Client: How does a binder hold a surface that mixes exposed aromatic rings with both positive and negative charges? My target is 50S ribosomal protein L30 from Candidatus Woesearchaeota, possibly just one domain of it.

Target: MAKKQKAQDQQVVGEDSTLKELRQKITDNKVVLGTERVLKALREQAVERVLVARNCPDQIRNDLVHYAALVNIPIITLGLNNEELGVFCKKNFFVSVLATQ

Starting minibinder, 79 residues: SEKEKEELMQIMKDLAIKIAEAKAKYPDAEDLLDELKDQLEDAQWALQQAGDEERYIKLIRKQLKDLIEKFEKFLEKYQ

Predicted structure:
């Protein structure tokens, strides 16, 4: 079927329990935004999970995968793009990379 | 337009240099300056993906203006 997939309800990209947990972490002020700050937090082993936007650049995603694997931290690709993720974080800037703590 | 995107890219590159210089000069402000650097990098990535969408370019311009204002306020405070 070539019908366009509408994210009407529960197939909204990446909005299930992962986004609910992220929303709680945002409320608790336990998120780090931005690639450099996330890489720094990974090096300090102060990260629970790394989350990236759907359109995060491949080179950045690959760097994050490499460093997160060294410290056994999972990476989750969200269904949100960088604009939507920025809005989800209640920021007036784009967000491609974040980490929960 | 392409000329508008090139202009914004140049402004972003100039700001990135100034932020890097500030990081070297004010090591105690590294966390704040890294926040600005990361926000600037995300704006740069967004501009590379923007194509010709005027709405998206306007959002990026507003973000860049806000970043410049944040950086200028930092400089006033740190003397």
């Amino acid at each position: 079927m070539a019908k366009k997939q509408k994210a009407q309800d529960q197939q909204v990209v990446g909005e299930d329990s992962t986004l609910k947990e992220l929303r709680q972490k945002i409320t608790d002020n336990k998120v780090v935004l931005g690639t450099e700050r996330v890489l720094k937090a990974l090096r300090e082993q102060a990260v629970e999970r790394v989350l990236v936007a759907r359109n995060c650049p491949d080179q950045i995603r690959n760097d994050l995968v490499h460093y997160a694997a060294l410290v056994n931290i999972p990476i989750i690709t969200l269904g949100l793009n960088n604009e939507e993720l920025g809005v989800f974080c209640k920021k007036n800037f784009f967000v491609s990379v974040l980490a929960t703590q | 337009s392409e000329k508008e995107k090139e202009e914004l890219m140049q402004i972003m590159k100039d700001l990135a240099i100034k932020i890097a210089e500030a990081k070297a000069k004010y090591p105690d402000a590294e966390d704040l300056l890294d926040e600005l650097k990361d926000q600037l990098e995300d704006a740069q990535w967004a501009l590379q993906q923007a194509g010709d969408e005027e709405r998206y370019i306007k959002l990026i311009r507003k973000q860049l203006k806000d970043l410049i204002e944040k950086f200028e306020k930092f400089l006033e405070k740190y003397q």

Consultant: In general, it has to cover the rings while finding partners for any polar groups it buries. This design approaches the site with its second and third helices. All structures here are computed, and every verdict on binding is a prediction from the modeled interface, not a measurement.

Client: With that design as the baseline, what happens with D42W in the second helix and L59H in the third?

Consultant: The variant is predicted to bind far worse, with no reliable placement on the target. The binder's Asp42 normally lies against target Phe94 and hydrogen-bonds to the side chain and backbone of target Ser96. A bulky tryptophan is unlikely to reproduce that. Binder Leu59 only grazes the target, but its replacement may contribute too.

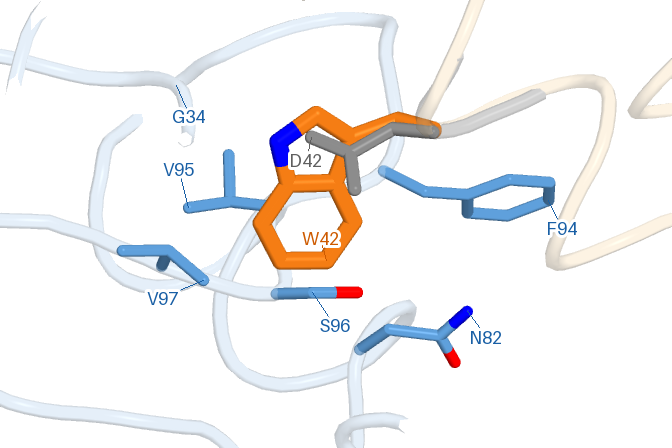
D42W, overlaid on the baseline pose near target Phe94 and Ser96, with the old side chain gray, the new one orange and target residues blue. Only one of the repeated predictions is pictured each time, with dashes for its possible hydrogen bonds; only those that persist from model to model count as bonds in the text.

Client: What about D38E with Q63F?

Consultant: Predicted binding is far worse, and the position of the binder becomes uncertain. Its Asp38 nestles against target Gly34, Thr35 and Glu36, hydrogen-bonding to the backbone of Glu36 and Arg37. Glutamate keeps the charge but may overshoot those partners. Binder Gln63, which rests on target Phe93, changes too, so the causes are entangled.

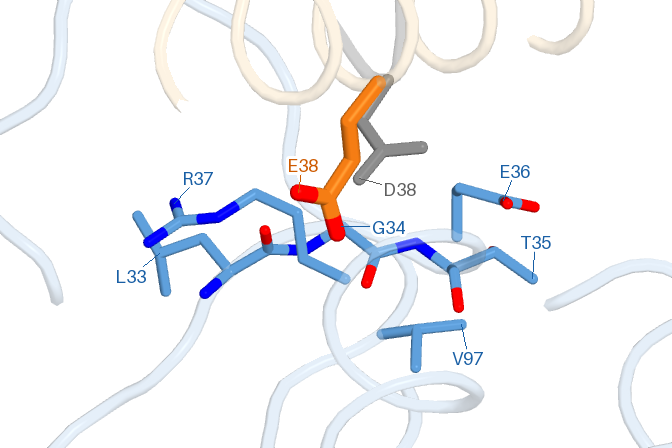
D38E, overlaid on the baseline pose beside target Gly34 through Arg37.

Client: And A43L with Q63Y?

Consultant: This pair is predicted to bind better and becomes the baseline. In the binder's second helix, Leu43 presses on target Phe94, which alanine hardly reached. In the third, Tyr63 spreads across target Asn92, Phe93 and Phe94, where glutamine met only Phe93. Binder Leu59 also settles onto Phe94. Fuller coverage of the rings probably explains the gain, though neither replacement can claim it alone.

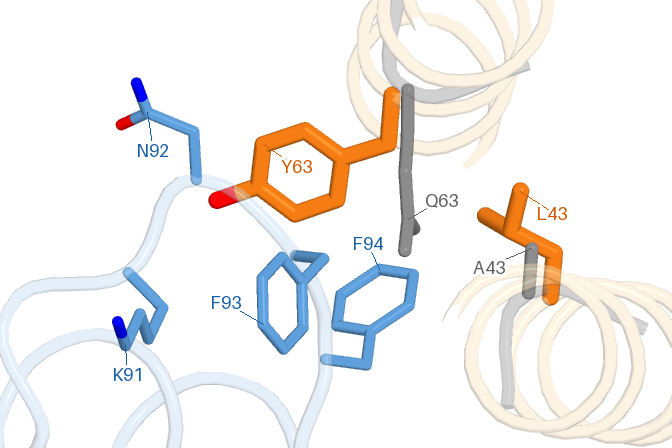
A43L and Q63Y beside target Asn92, Phe93 and Phe94.

Client: How does W45Y with K70F fare?

Consultant: It is predicted to bind far worse, and no dependable complex emerges. The binder's Trp45 sits on target Pro57, while its Lys70, in the third helix, only brushes target Phe93. Both new side chains could in principle make ring contacts, so the old interactions leave this loss unexplained.

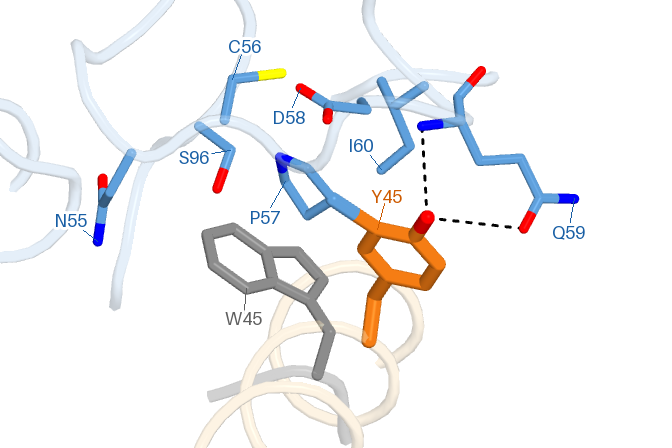
W45Y near target Asn55, Cys56 and Pro57.

Client: Suppose D31S accompanies D38E.

Consultant: The variant is predicted to bind far worse than the baseline, with no settled pose. Binder Asp31 has only a glancing contact with target Arg37, so suspicion falls more on disturbing the backbone hydrogen bonds of binder Asp38.

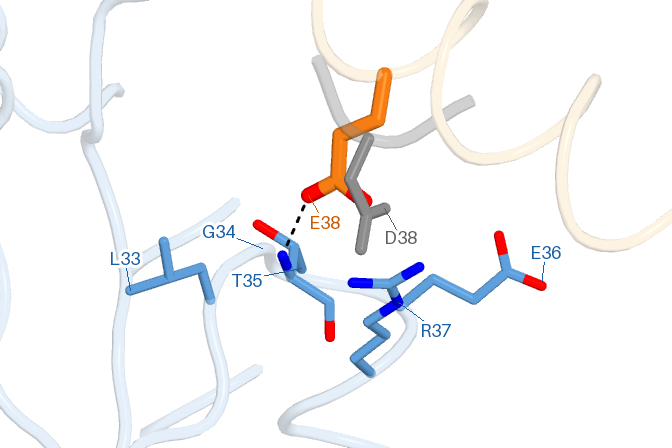
D38E beside target Gly34, Thr35, Glu36 and Arg37.

Client: What do I60W and Y63M do in the third helix?

Consultant: Together they are predicted to bind far worse, leaving the docking uncertain. The binder's Ile60 and Tyr63 both lie on target Phe94. Tryptophan may crowd that ring, while methionine gives up the broad, flat face that tyrosine also lays over target Asn92 and Phe93.

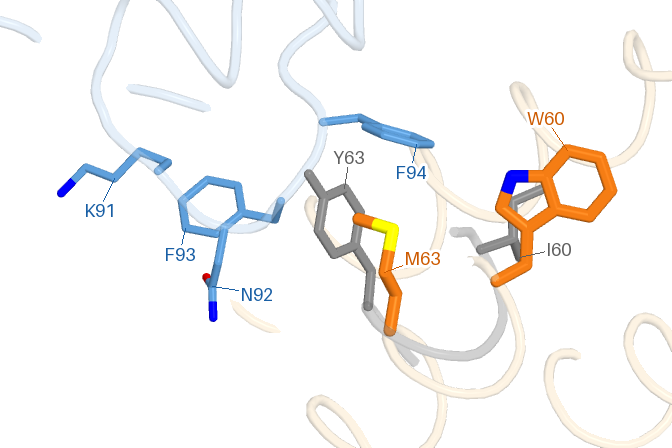
I60W and Y63M near target Asn92, Phe93 and Phe94.

Client: And E35Q together with D38E?

Consultant: Far worse binding is predicted, without a trustworthy pose. Binder Glu35 forms a salt bridge with target Arg37, which neutral glutamine cannot keep. The variant also lengthens binder Asp38, so it alters both the charge pairing and the backbone recognition at this target helix.

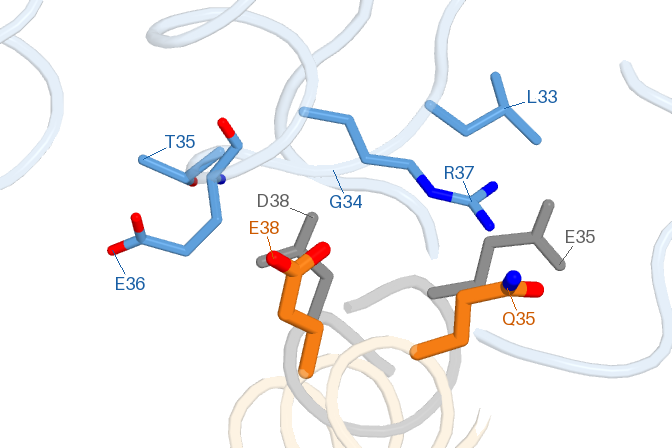
E35Q and D38E near target Glu36 and Arg37.

Client: What about Y56K with Y63D?

Consultant: That combination is predicted to bind far worse, and its placement is unreliable. Binder Tyr56, in the third helix, hydrogen-bonds to target Asn82 and touches Phe94. Binder Tyr63 covers the target's aromatic loop, where a short, charged aspartate seems poorly suited. With both rings gone, this variant cannot tell us which matters more.

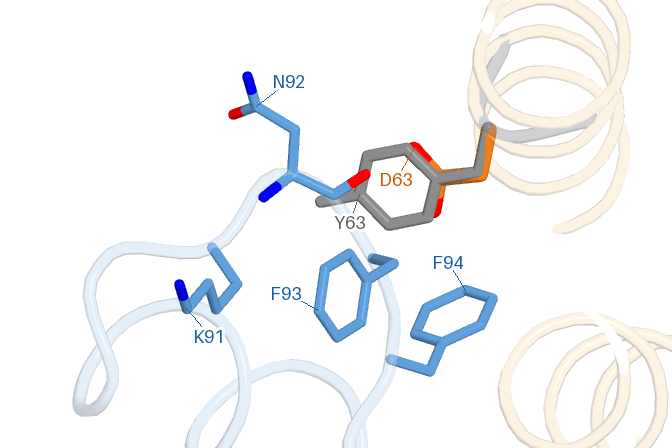
Y63D, overlaid on the baseline pose near target Asn92, Phe93 and Phe94.

Client: How about E30R and Q49D, toward opposite ends of the second helix?

Consultant: They are predicted to bind far worse, with no convincing arrangement of the chains. Binder Glu30 pairs with target Lys40, so arginine would turn attraction into repulsion. Binder Gln49 hydrogen-bonds to the backbone of target Asn55, and aspartate is shorter and lacks the amide donor.

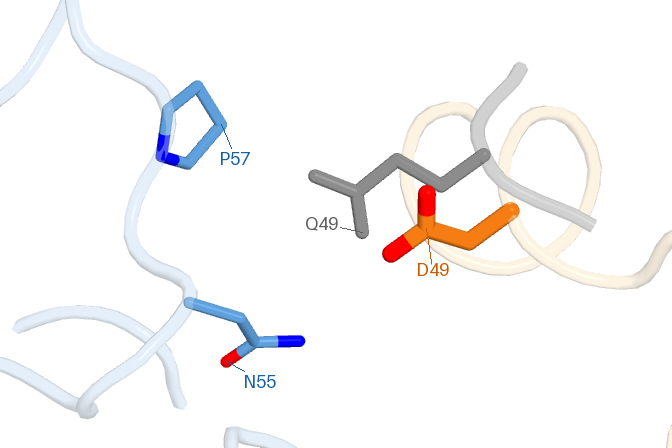
Q49D near target Asn55 and Pro57.

Client: And D38E with Q49E?

Consultant: This variant is also predicted to bind far worse and has no clear pose. Both the backbone bonds of binder Asp38 and the link from binder Gln49 to target Asn55 are at risk. D38E has now accompanied large losses with several different partners, suggesting that length matters there, although it never appears alone.

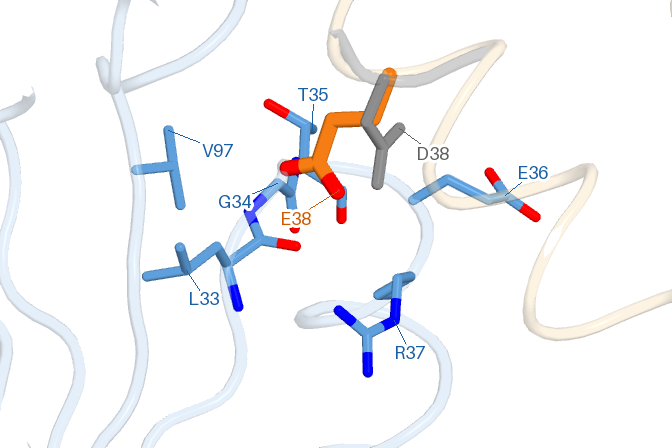
D38E, overlaid on the baseline pose near target Thr35, Glu36 and Arg37.

Client: What if Q49E comes with D34P?

Consultant: Then the design is predicted to bind worse. Binder Asp34 sits near the like charge of target Glu36 but forms a salt bridge with target Lys40. Proline drops both interactions, rests against Glu36 and may strain the second helix. Binder Glu49 makes no lasting contact. Elsewhere, binder Lys23 gains a salt bridge to target Glu36, while binder Asp38 comes close to that same negative charge. Since a pose survives with Q49E, D38E looks like the larger problem in the previous variant.

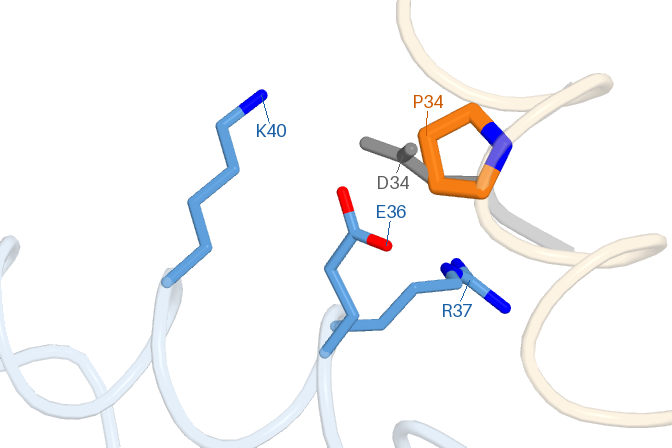
D34P beside target Glu36, Arg37 and Lys40.

Client: What comes of A46S with I60K?

Consultant: Worse binding is predicted. Both new side chains keep contact with target Phe94 and engage target Glu83, binder Ser46 through a hydrogen bond and binder Lys60 through a salt bridge. However, binder Arg55 loses its own bridge to Glu83, and binder Tyr56 lets go of target Asn82 and Phe94. Binder Asp34 and Asp42 gain contacts, apparently too little to compensate. The new polar groups seem to displace existing partners while making the surroundings of Phe94 less oily.

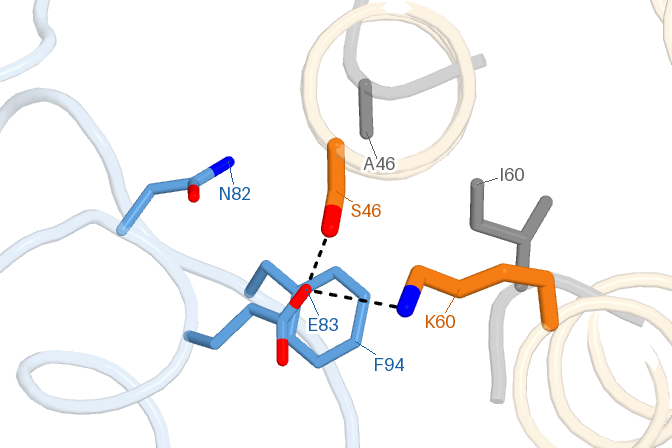
A46S and I60K near target Asn82, Glu83 and Phe94.

Client: And I60Y with K70F?

Consultant: The pair is predicted to bind far worse, with no credible pose. Tyrosine, like tryptophan, may be too bulky for the place binder Ile60 fills against target Phe94. Yet K70F, at the fringe of target Phe93, also belongs to an earlier large loss, so either replacement could be responsible.

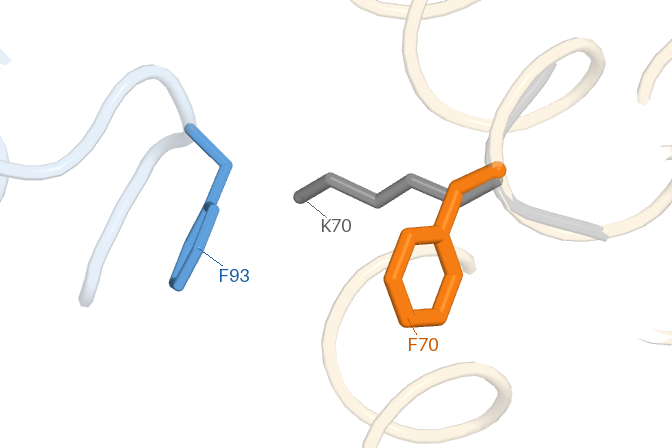
K70F, overlaid on the baseline pose near target Phe93.

Client: What about D42A and A46L?

Consultant: This variant is predicted to bind far worse, and the complex is poorly defined. Alanine cannot make the hydrogen bonds from binder Asp42 to target Ser96. One helical turn along, binder Ala46 already touches target Phe94, so leucine may not have room.

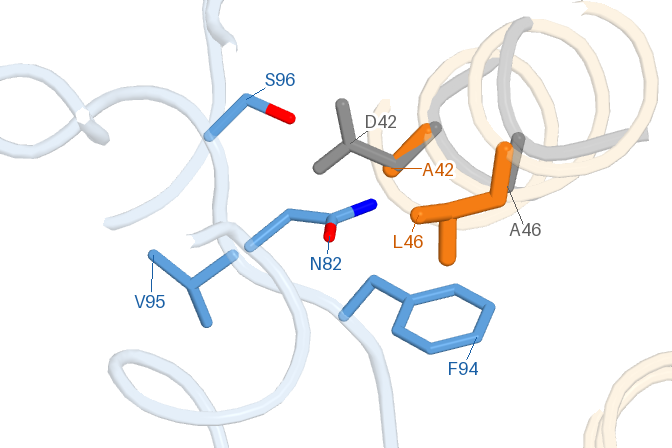
D42A and A46L, overlaid on the baseline pose near target Phe94, Val95 and Ser96.

Client: How does Y56K do alongside Y78N?

Consultant: It is predicted to bind better, so both replacements enter the baseline. Binder Lys56 gives up tyrosine's hydrogen bond to target Asn82 for a salt bridge with Glu83, while still lying on Phe94. Lysine plausibly suits this boundary, with an oily stem for the ring and a charged tip for the acid. Binder Trp45 also gains a hydrogen bond to the backbone of target Asn55, and binder Asp34 packs against target Glu36. Position 78, near the binder's end, has no steady contact before or after, though an indirect effect is possible. The result points toward Y63D as the trouble in the earlier Y56K pairing.

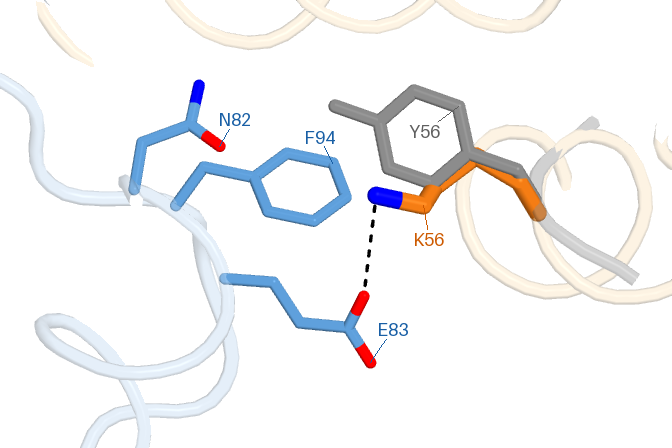
Y56K beside target Asn82, Glu83 and Phe94.

Client: And L36F with W45F, both in the second helix?

Consultant: These are predicted to bind better and are carried forward. Binder Phe45 loses tryptophan's backbone hydrogen bond but lies along target Asn55, Cys56 and Pro57, perhaps fitting that loop more snugly. Binder position 36 stays clear of the target, though it could affect the fold. The earlier loss with the similar W45Y may therefore stem from its hydroxyl or from the accompanying K70F.

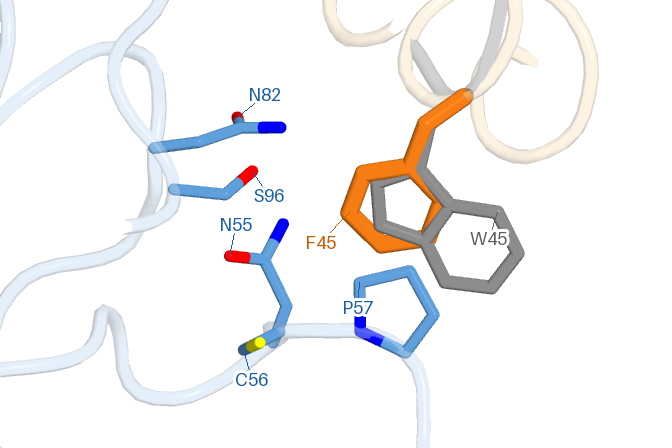
W45F against target Asn55, Cys56 and Pro57.

Client: Which design comes out best overall?

Consultant: That last variant, which carries L36F, A43L, W45F, Y56K, Q63Y and Y78N. It is predicted to bind far better than the starting design, with a confidently modeled interface.

Final sequence: SEKEKEELMQIMKDLAIKIAEAKAKYPDAEDLLDEFKDQLEDLQFALQQAGDEERKIKLIRKYLKDLIEKFEKFLEKNQ

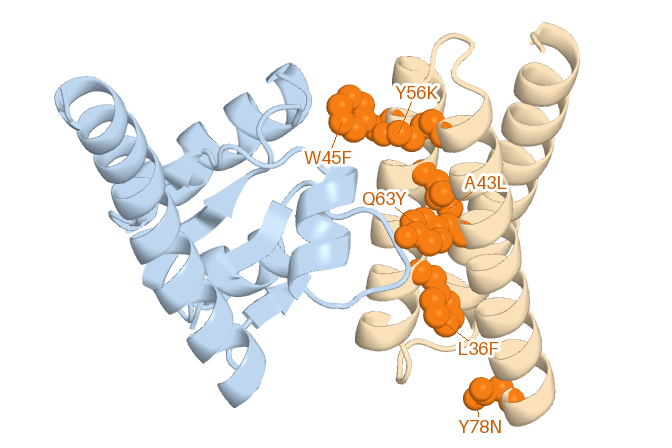
The final complex, with the target pale blue, the binder pale orange and the side chains that differ from the start as orange spheres.

Client: So what does this target want from a binder?

Consultant: The predictions favor close nonpolar coverage of target Phe93 and Phe94, supplied by binder Leu43, Ala46, Leu59, Ile60 and Tyr63. They also favor a plain aromatic ring at binder position 45 against target Pro57, with binder Gln49 nearby hydrogen-bonding to target Asn55.

Around that patch, short aspartates at binder positions 38 and 42 suit the target's Thr35 to Arg37 backbone and its Ser96, respectively. Opposite charges line the edges: binder Glu30 meets target Lys40, binder Glu35 meets target Arg37, binder Lys37 meets target Glu36, and binder Arg55 and Lys56 meet target Glu83.

On the binder, the predictions argue against lengthening Asp38, replacing Asp42, enlarging Ala46 or Ile60 or making them polar, and removing the ring at position 63. Proline at 34, acids at 49, phenylalanine at 70 and neutralizing or reversing the paired acids also look unfavorable. Because every replacement comes with a partner, each of these preferences remains an inference.